Interviewer: The target is a bacterial Clan AA aspartic protease: MGHVFAEIVLINPRKPDLESIKVKALVDTGALMLCIPEHIALQLELETESMREVSVADGRNKNVPYVGPIRVNFEKRFCFVGALVLGNEVLLGAVPMEDMDLVVSPSRREITADPSSPNIPHARVKSSNSHFSLLLQ

The starting nanobody, numbered sequentially, is: EVQLQASGGGLVQAGGSLRLSCAASRSISSSIWDGWYRQAPGKQRELVASIISRGGAEYPDSVKGRFAISRDNAENTVYLQMNSLKPEDTAVYYCNTVGYGSSDFWGQGTQVTVSS

Backbone model:
């Protein structure tokens, strides 16, 4: 059993002339958010929107920056999300996966777009309670 | 092929107003990002207004309270209302729409010149 990676492009939509970053992101269905290392946040010149408390594996809590907006491209799909600044690799969590209608194939160790679910936000109902919407503010 | 046509620029005195328009040549099936950017001579483009379909309108501090972005889906047009204009707002203004399928559409730009 191995890890699933996806090649994604990260873009700061506030600075369109800034060079985008292509990375291999670890698909982590246990994480909620996009997570990026500090050096990527700095290279994209992302601004901290807030500080967020997260739980790490040893049970301790940590305050980390939440940055954005970030445009994330995977193949022909994209989303606009924020990211937690932590760790040493890019993690593609549930929020960006759902916004791009991506599914994991563990047996093939890849992700694919759901061909019956276009990247159209009508299924991304702007719920008054959706934390996805709050993350893009 | 979708083309964006930016218009409405011109010469205006400080304190004045302009409304920029960004008309699409045909309907974009889904617009998830609309933005107005400006570029002054010798500088990189900077965002001055945006709409994310789920997040509403946002502005940098330099124009907040003076600029307003809106979208008219029936006209396939995005507007930028610019009030209380200052000489430092002088720039070429560009519109951008990101739609379904990672399609980036950019307008050609419209010059705004604010005289003191």
């Amino acid at each position: 059993m191995g890890h699933v990676f996806a090649e994604i492009v990260l873009i700061n939509p506030r600075k369109p002339d800034l060079e985008s970053i292509k990375v291999k992101a670890l698909v982590d269905t246990g994480a909620l958010m996009l997570c990026i290392p500090e050096h990527i946040a700095l290279q994209l010149e992302l601004e901290t929107e807030s500080m967020r408390e997260v739980s790490v594996a040893d049970g301790r809590n940590k305050n980390v920056p939440y940055v954005g907006p970030i445009r994330v491209n995977f193949e022909k799909r994209f989303c606009f999300v924020g990211a937690l600044v932590l760790g040493n690799e890019v993690l593609l969590g549930a929020v960006p996966m759902e916004d791009m209608d991506l599914v994991v194939s563990p047996s093939r160790r890849e992700i694919t777009a759901d061909p019956s679910s276009p990247n159209i936000p009508h299924a991304r109902v702007k719920s008054s309670n959706s934390h996805f919407s709050l993350l893009l503010q | 092929e979708v083309q964006l046509q930016a218009s409405g620029g011109g010469l205006v005195q400080a304190g004045g107003s302009l409304r920029l328009s960004c008309a699409a040549s045909r309907s974009i099936s889904s617009s998830i990002w609309d933005g107005w950017y400006r570029q002054a001579p010798g500088k990189q483009r900077e965002l001055v207004a945006s709409i994310i379909s789920r997040g509403g309108a946002e502005y940098p501090d330099s124009v907040k309270g003076r600029f307003a972005i809106s979208r008219d889906n029936a006209e396939n047009t995005v507007y930028l209302q610019m009030n209380s204009l200052k000489p430092e707002d002088t720039a070429v203004y560009y519109c951008n729409t990101v739609g379904y399928g990672s399609s980036d559409f950019w307008g050609q730009g419209t010059q705004v010149t604010v005289s003191s």

Designer: All structures and effects of sequence changes are computed predictions, not measurements.

Interviewer: The first trial combines I52M, G101M and S102L. Ile52 in CDR2 grazes target Pro69. In CDR3, Gly101 grazes target Lys76 and Phe78, while Ser102 hydrogen-bonds to Lys76's backbone and packs against Phe78. Is predicted binding diminished?

Designer: Yes, diminished. Met52 reaches target Phe80, Met101 adds little, and Leu102 packs against target Lys76 and Phe78 without the hydrogen bond. That loss may matter, but no change is isolated.

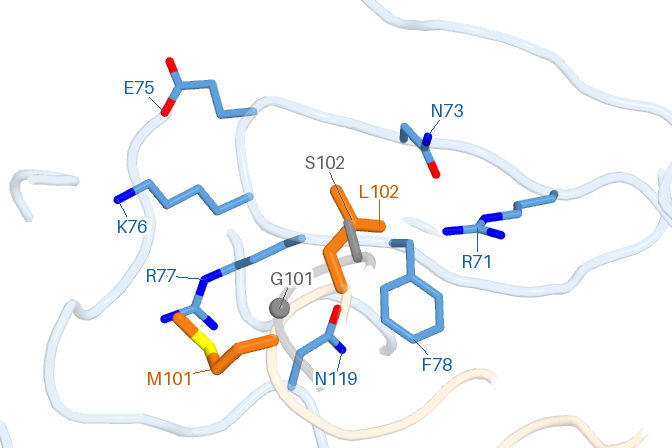
S102L and G101M near target Lys76 and Phe78, with old side chains gray, new ones orange and target residues blue. Only one of the repeated predictions is pictured each time, with dashes for its possible hydrogen bonds; the text counts only contacts that most of the models share.

Interviewer: Do W33V, R54Y and G99R strengthen binding? Trp33 in CDR1 rests on target Pro13 and Phe80, Arg54 has no steady partner, and Gly99 brushes target Phe78.

Designer: No, predicted binding gets much weaker, with no reliable placement. Losing tryptophan's broad ring is one possible cause.

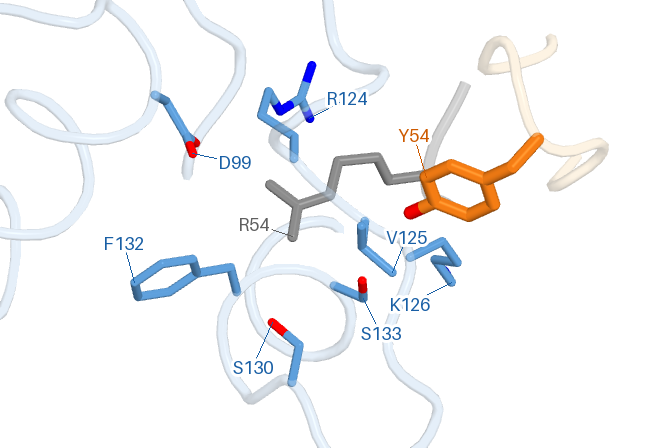
R54Y overlaid on the parent pose, near target Val125 and Lys126.

Interviewer: Suppose we introduce S53P, S102D and D104Y. Ser53 lacks steady contacts, Ser102 touches target Lys76 and Phe78, and Asp104 forms a salt bridge with target Arg71. What happens?

Designer: Predicted binding decreases sharply, leaving no dependable pose. Tyrosine cannot keep the salt bridge, and proline may distort CDR2.

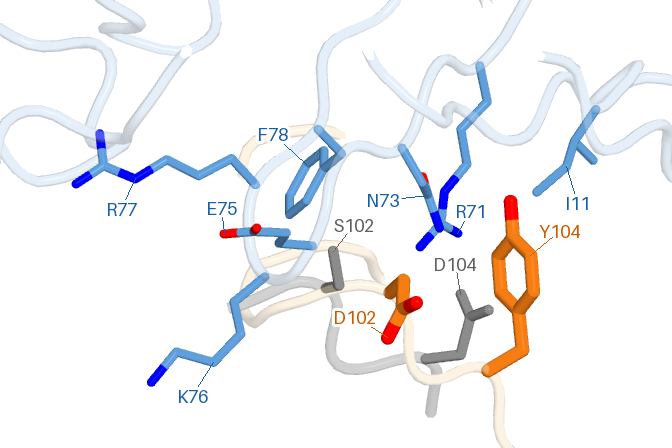
S102D and D104Y overlaid on the parent pose, near target Arg71 and Lys76.

Interviewer: Ile32 in CDR1 lies against target Phe78 and Phe80. Is binding diminished with I32V?

Designer: No, it is predicted to be undiminished. Valine keeps both strand phenylalanines and adds target Pro121, so a smaller hydrophobic group seems sufficient. Without a gain, the parent sequence stays.

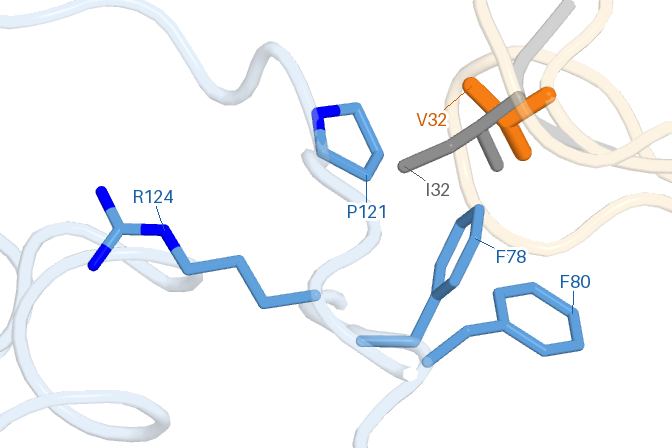
I32V beside target Phe78, Phe80 and Pro121.

Interviewer: Does D104Y alone, replacing the partner of target Arg71, strengthen binding?

Designer: No, predicted binding gets weaker. The nanobody sits differently, with Tyr104 just grazing target Asp99. The charge pair probably helps hold the original orientation.

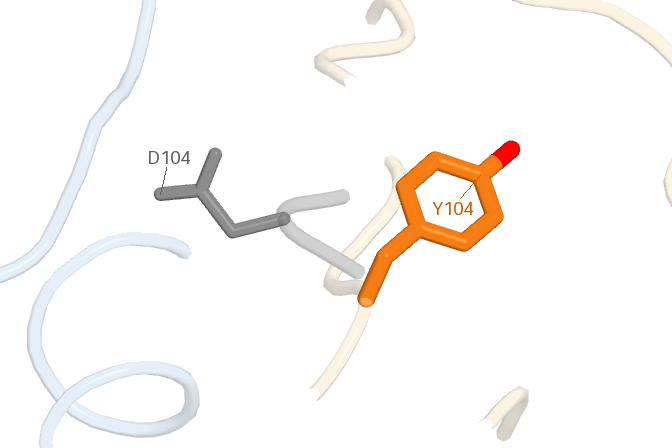
D104Y, with the old binder overlaid on the new pose.

Interviewer: Gly99 only brushes target Phe78. What happens with G99I?

Designer: Predicted binding stays put, as does the parent sequence. Isoleucine also just brushes Phe78. The pose shifts, and binder Tyr100 trades target Asn119 for hydrogen bonds to target Arg77 and Met100's backbone, with no apparent net benefit.

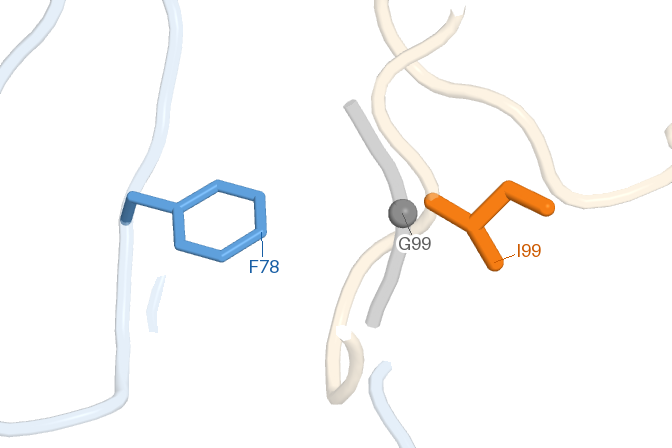
G99I beside target Phe78.

Interviewer: Is binding diminished with W33F, R54G and S102R? Trp33 contacts target Pro13 and Phe80, Arg54 nothing steadily, and Ser102 target Lys76 and Phe78.

Designer: Yes, greatly in the prediction, which finds no convincing arrangement. Phenylalanine may be too small to replace Trp33, though either other change could contribute.

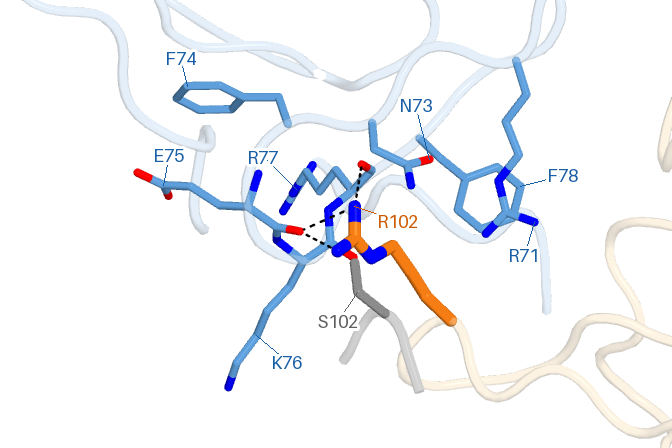
S102R near target Arg71, Lys76 and Phe78.

Interviewer: Do W33M, G55N and G99M strengthen binding? Trp33 covers target Pro13 and Phe80, while Gly55 and Gly99 skim target Lys126 and Phe78, respectively.

Designer: No, predicted binding gets weaker. Met33 keeps Phe80 but loses Pro13, Asn55 and Met99 make only glancing contacts, and binder Tyr100 leaves target Asn119 and Ile120. Reduced coverage at position 33 could explain it.

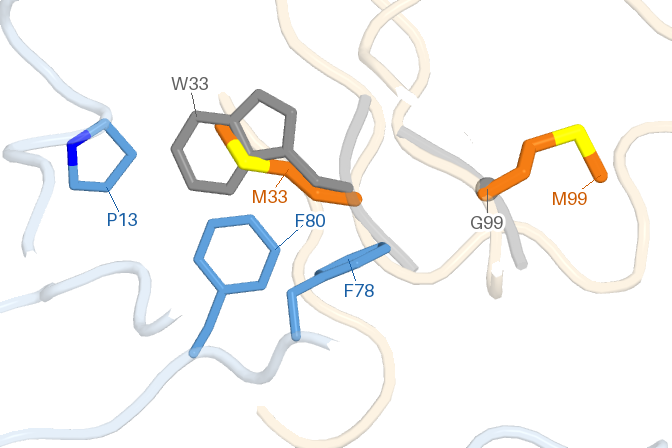
W33M and G99M near target Pro13, Phe78 and Phe80.

Interviewer: What happens if Gly99, at the edge of target Phe78, undergoes G99S?

Designer: Predicted binding stays put. Serine hardly touches that ring either, suggesting this position contributes little. The starting design remains the parent sequence.

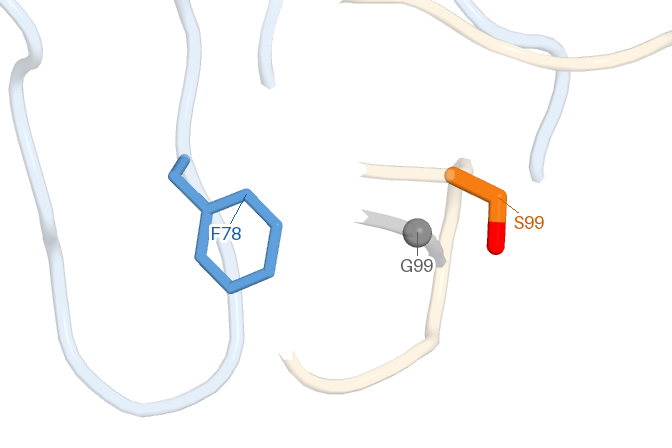
G99S beside target Phe78.

Interviewer: Is binding diminished with I52F, E58I and Y100W? Ile52 grazes target Pro69, Glu58 in CDR2 has no steady partner, and Tyr100 packs against target Pro118, Asn119 and Ile120.

Designer: No, predicted binding is enhanced, and all three enter the parent sequence. Phe52 meets target Phe80 and Ile58 reaches Leu136 in a target helix, while Trp100 has no steady contact and binder Val98 loses Phe80. New hydrophobic packing by CDR2 plausibly outweighs those losses, though individual credit is unclear.

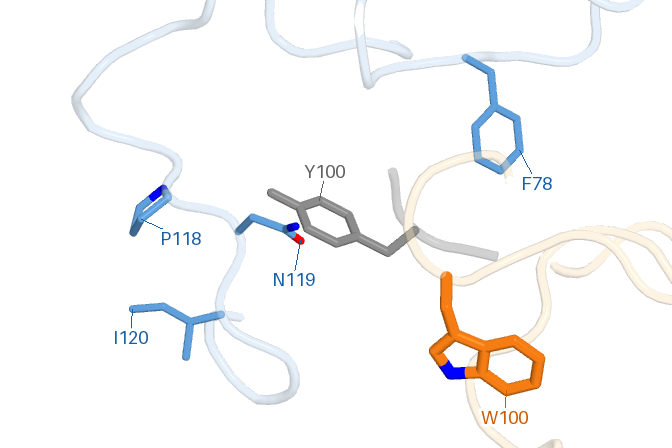
Y100W with target Pro118, Asn119 and Ile120.

Interviewer: Arg54 now skims target Lys126 and Ser127. Does R54K strengthen binding?

Designer: No, predicted binding stays about the same, so arginine remains. Lysine keeps the charge and has no steady partner, suggesting those light contacts matter little.

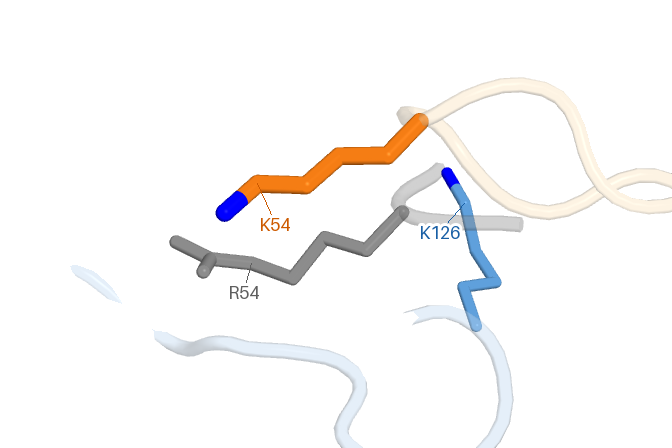
R54K near target Lys126, with the old binder overlaid on the new pose.

Interviewer: Ala57 in CDR2 has no steady target contact. What happens with A57T?

Designer: Predicted binding increases, and Thr57 joins the parent sequence. It has no steady contact either, so its contacts do not explain the gain.

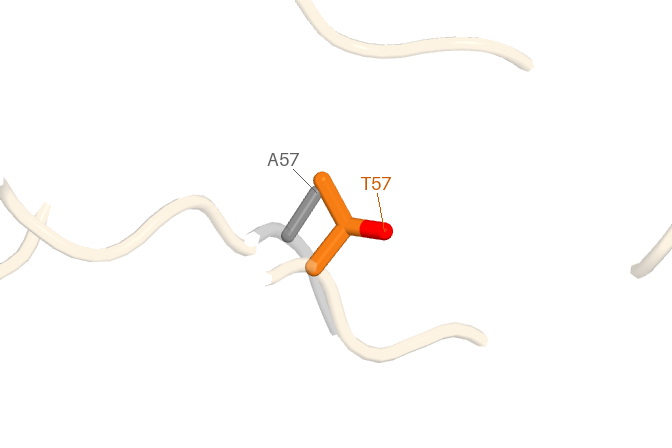
A57T, with no target residue close enough to draw.

Interviewer: Ile32 now touches target Phe78, Phe80 and His122. Is binding diminished with I32V in this background?

Designer: No, it is predicted to be undiminished. Valine loses His122 but keeps both phenylalanines, apparently the more important partners. The parent sequence retains isoleucine.

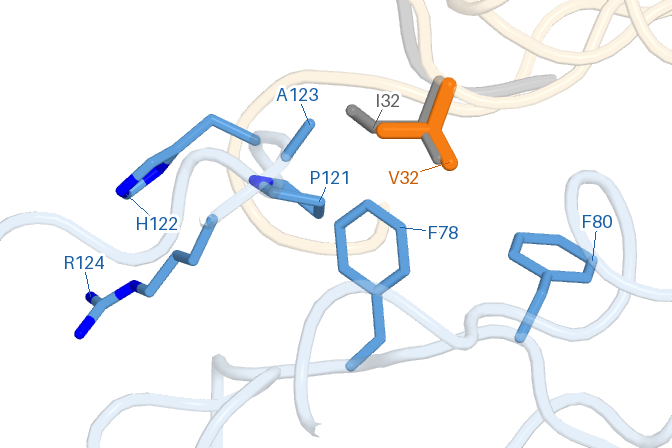
I32V near target Phe78, Phe80 and His122.

Interviewer: Val98 in CDR3 packs against target Arg71 and Phe78. Does V98P strengthen binding?

Designer: No, predicted binding gets far weaker, and no credible pose emerges. Proline removes a backbone hydrogen-bond donor and restricts the chain, which may misshape the base of CDR3.

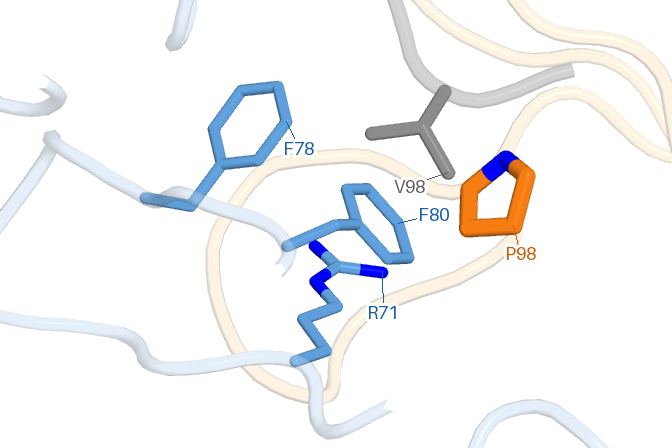
V98P overlaid on the parent pose, near target Arg71 and Phe78.

Interviewer: Ile58 now sits against target Pro69 and Phe132. What happens with I58V?

Designer: Predicted binding decreases sharply. Valine touches target Leu136 instead, and the pose shifts: binder Ile32 loses target Phe80, Trp33 loses target Pro13, and Gln44 loses target Asp17. Isoleucine's extra carbon seems to help seat the whole nanobody.

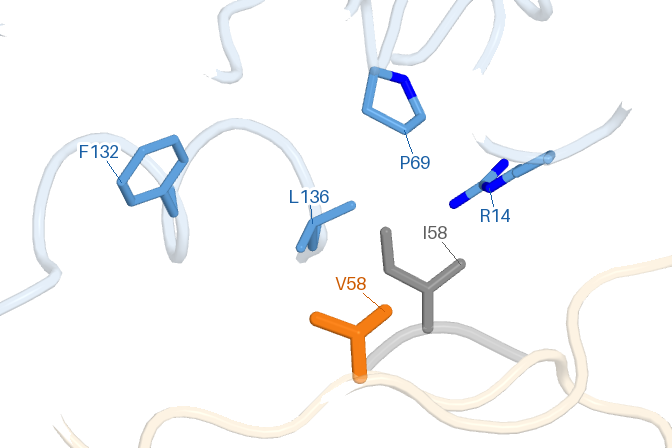
I58V near target Pro69, Phe132 and Leu136.

Interviewer: Ser102 now packs against target Phe78, and its backbone hydrogen-bonds to target Arg71. Is binding diminished with S102R?

Designer: No, it is predicted to be undiminished, and the parent sequence stays. Arginine keeps both interactions, packs against target Asn73 and Lys76, and hydrogen-bonds to target Glu75's backbone. Repulsion from Arg71, which binder Val98 no longer touches, may cancel these gains.

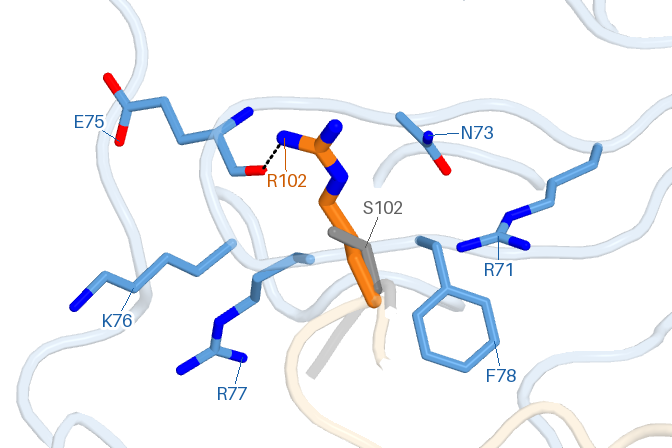
S102R among target Arg71, Glu75, Lys76 and Phe78.

Interviewer: Do I32L, W33A and S102M strengthen binding? Ile32 contacts target Phe78, Phe80 and His122; Trp33, target Pro13, Pro69 and Phe80; and Ser102, target Arg71 and Phe78.

Designer: No, predicted binding gets much weaker, with no trustworthy placement. Stripping Trp33 down to alanine is a likely cause, though it is not isolated.

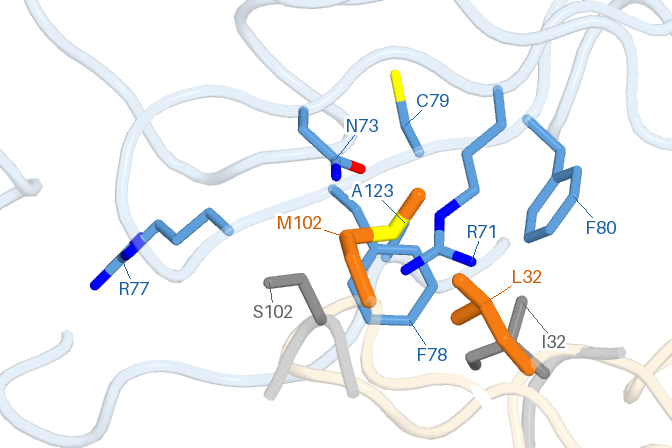
I32L and S102M overlaid on the parent pose, near target Arg71, Phe78 and Phe80.

Interviewer: Which design is best overall?

Designer: The one carrying I52F, A57T, E58I and Y100W: EVQLQASGGGLVQAGGSLRLSCAASRSISSSIWDGWYRQAPGKQRELVASIFSRGGTIYPDSVKGRFAISRDNAENTVYLQMNSLKPEDTAVYYCNTVGWGSSDFWGQGTQVTVSS

Its predicted binding is far better than the starting design's, and its modelled interface is moderately confident.

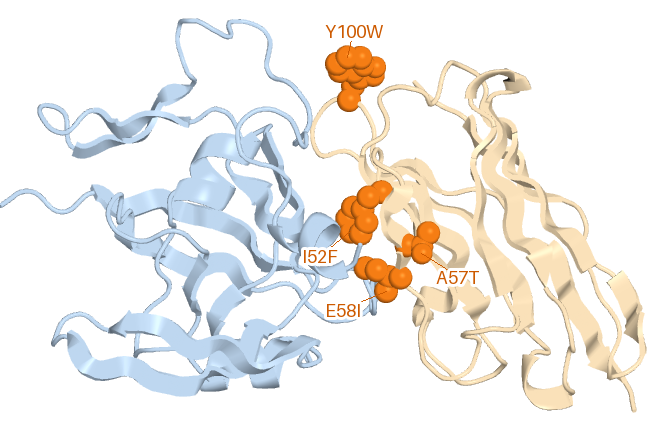
The final complex, with the target pale blue, the binder pale orange and changed side chains as orange spheres.

Interviewer: What does this target want from a binder?

Designer: The predictions favor hydrophobic cover for target Phe78 and Phe80: isoleucine or valine at binder position 32, tryptophan at 33, valine at 98 and possibly phenylalanine at 52. They also favor Ile58 against target Pro69 and Phe132, acidic Asp104 opposite target Arg71, and Thr57 for reasons unclear.

Framework residues Tyr37, Gln44, Arg45, Leu47 and Trp106 hold the target loop from Pro13 to Asp17, including a salt bridge from Arg45 to Asp17, although no trial varies them. Positions 54, 99 and 102 tolerate some substitutions.

The predictions argue against proline at 98, shortening Ile58 and losing Asp104's charge. Every variant replacing Trp33 also fares worse, though always alongside other changes.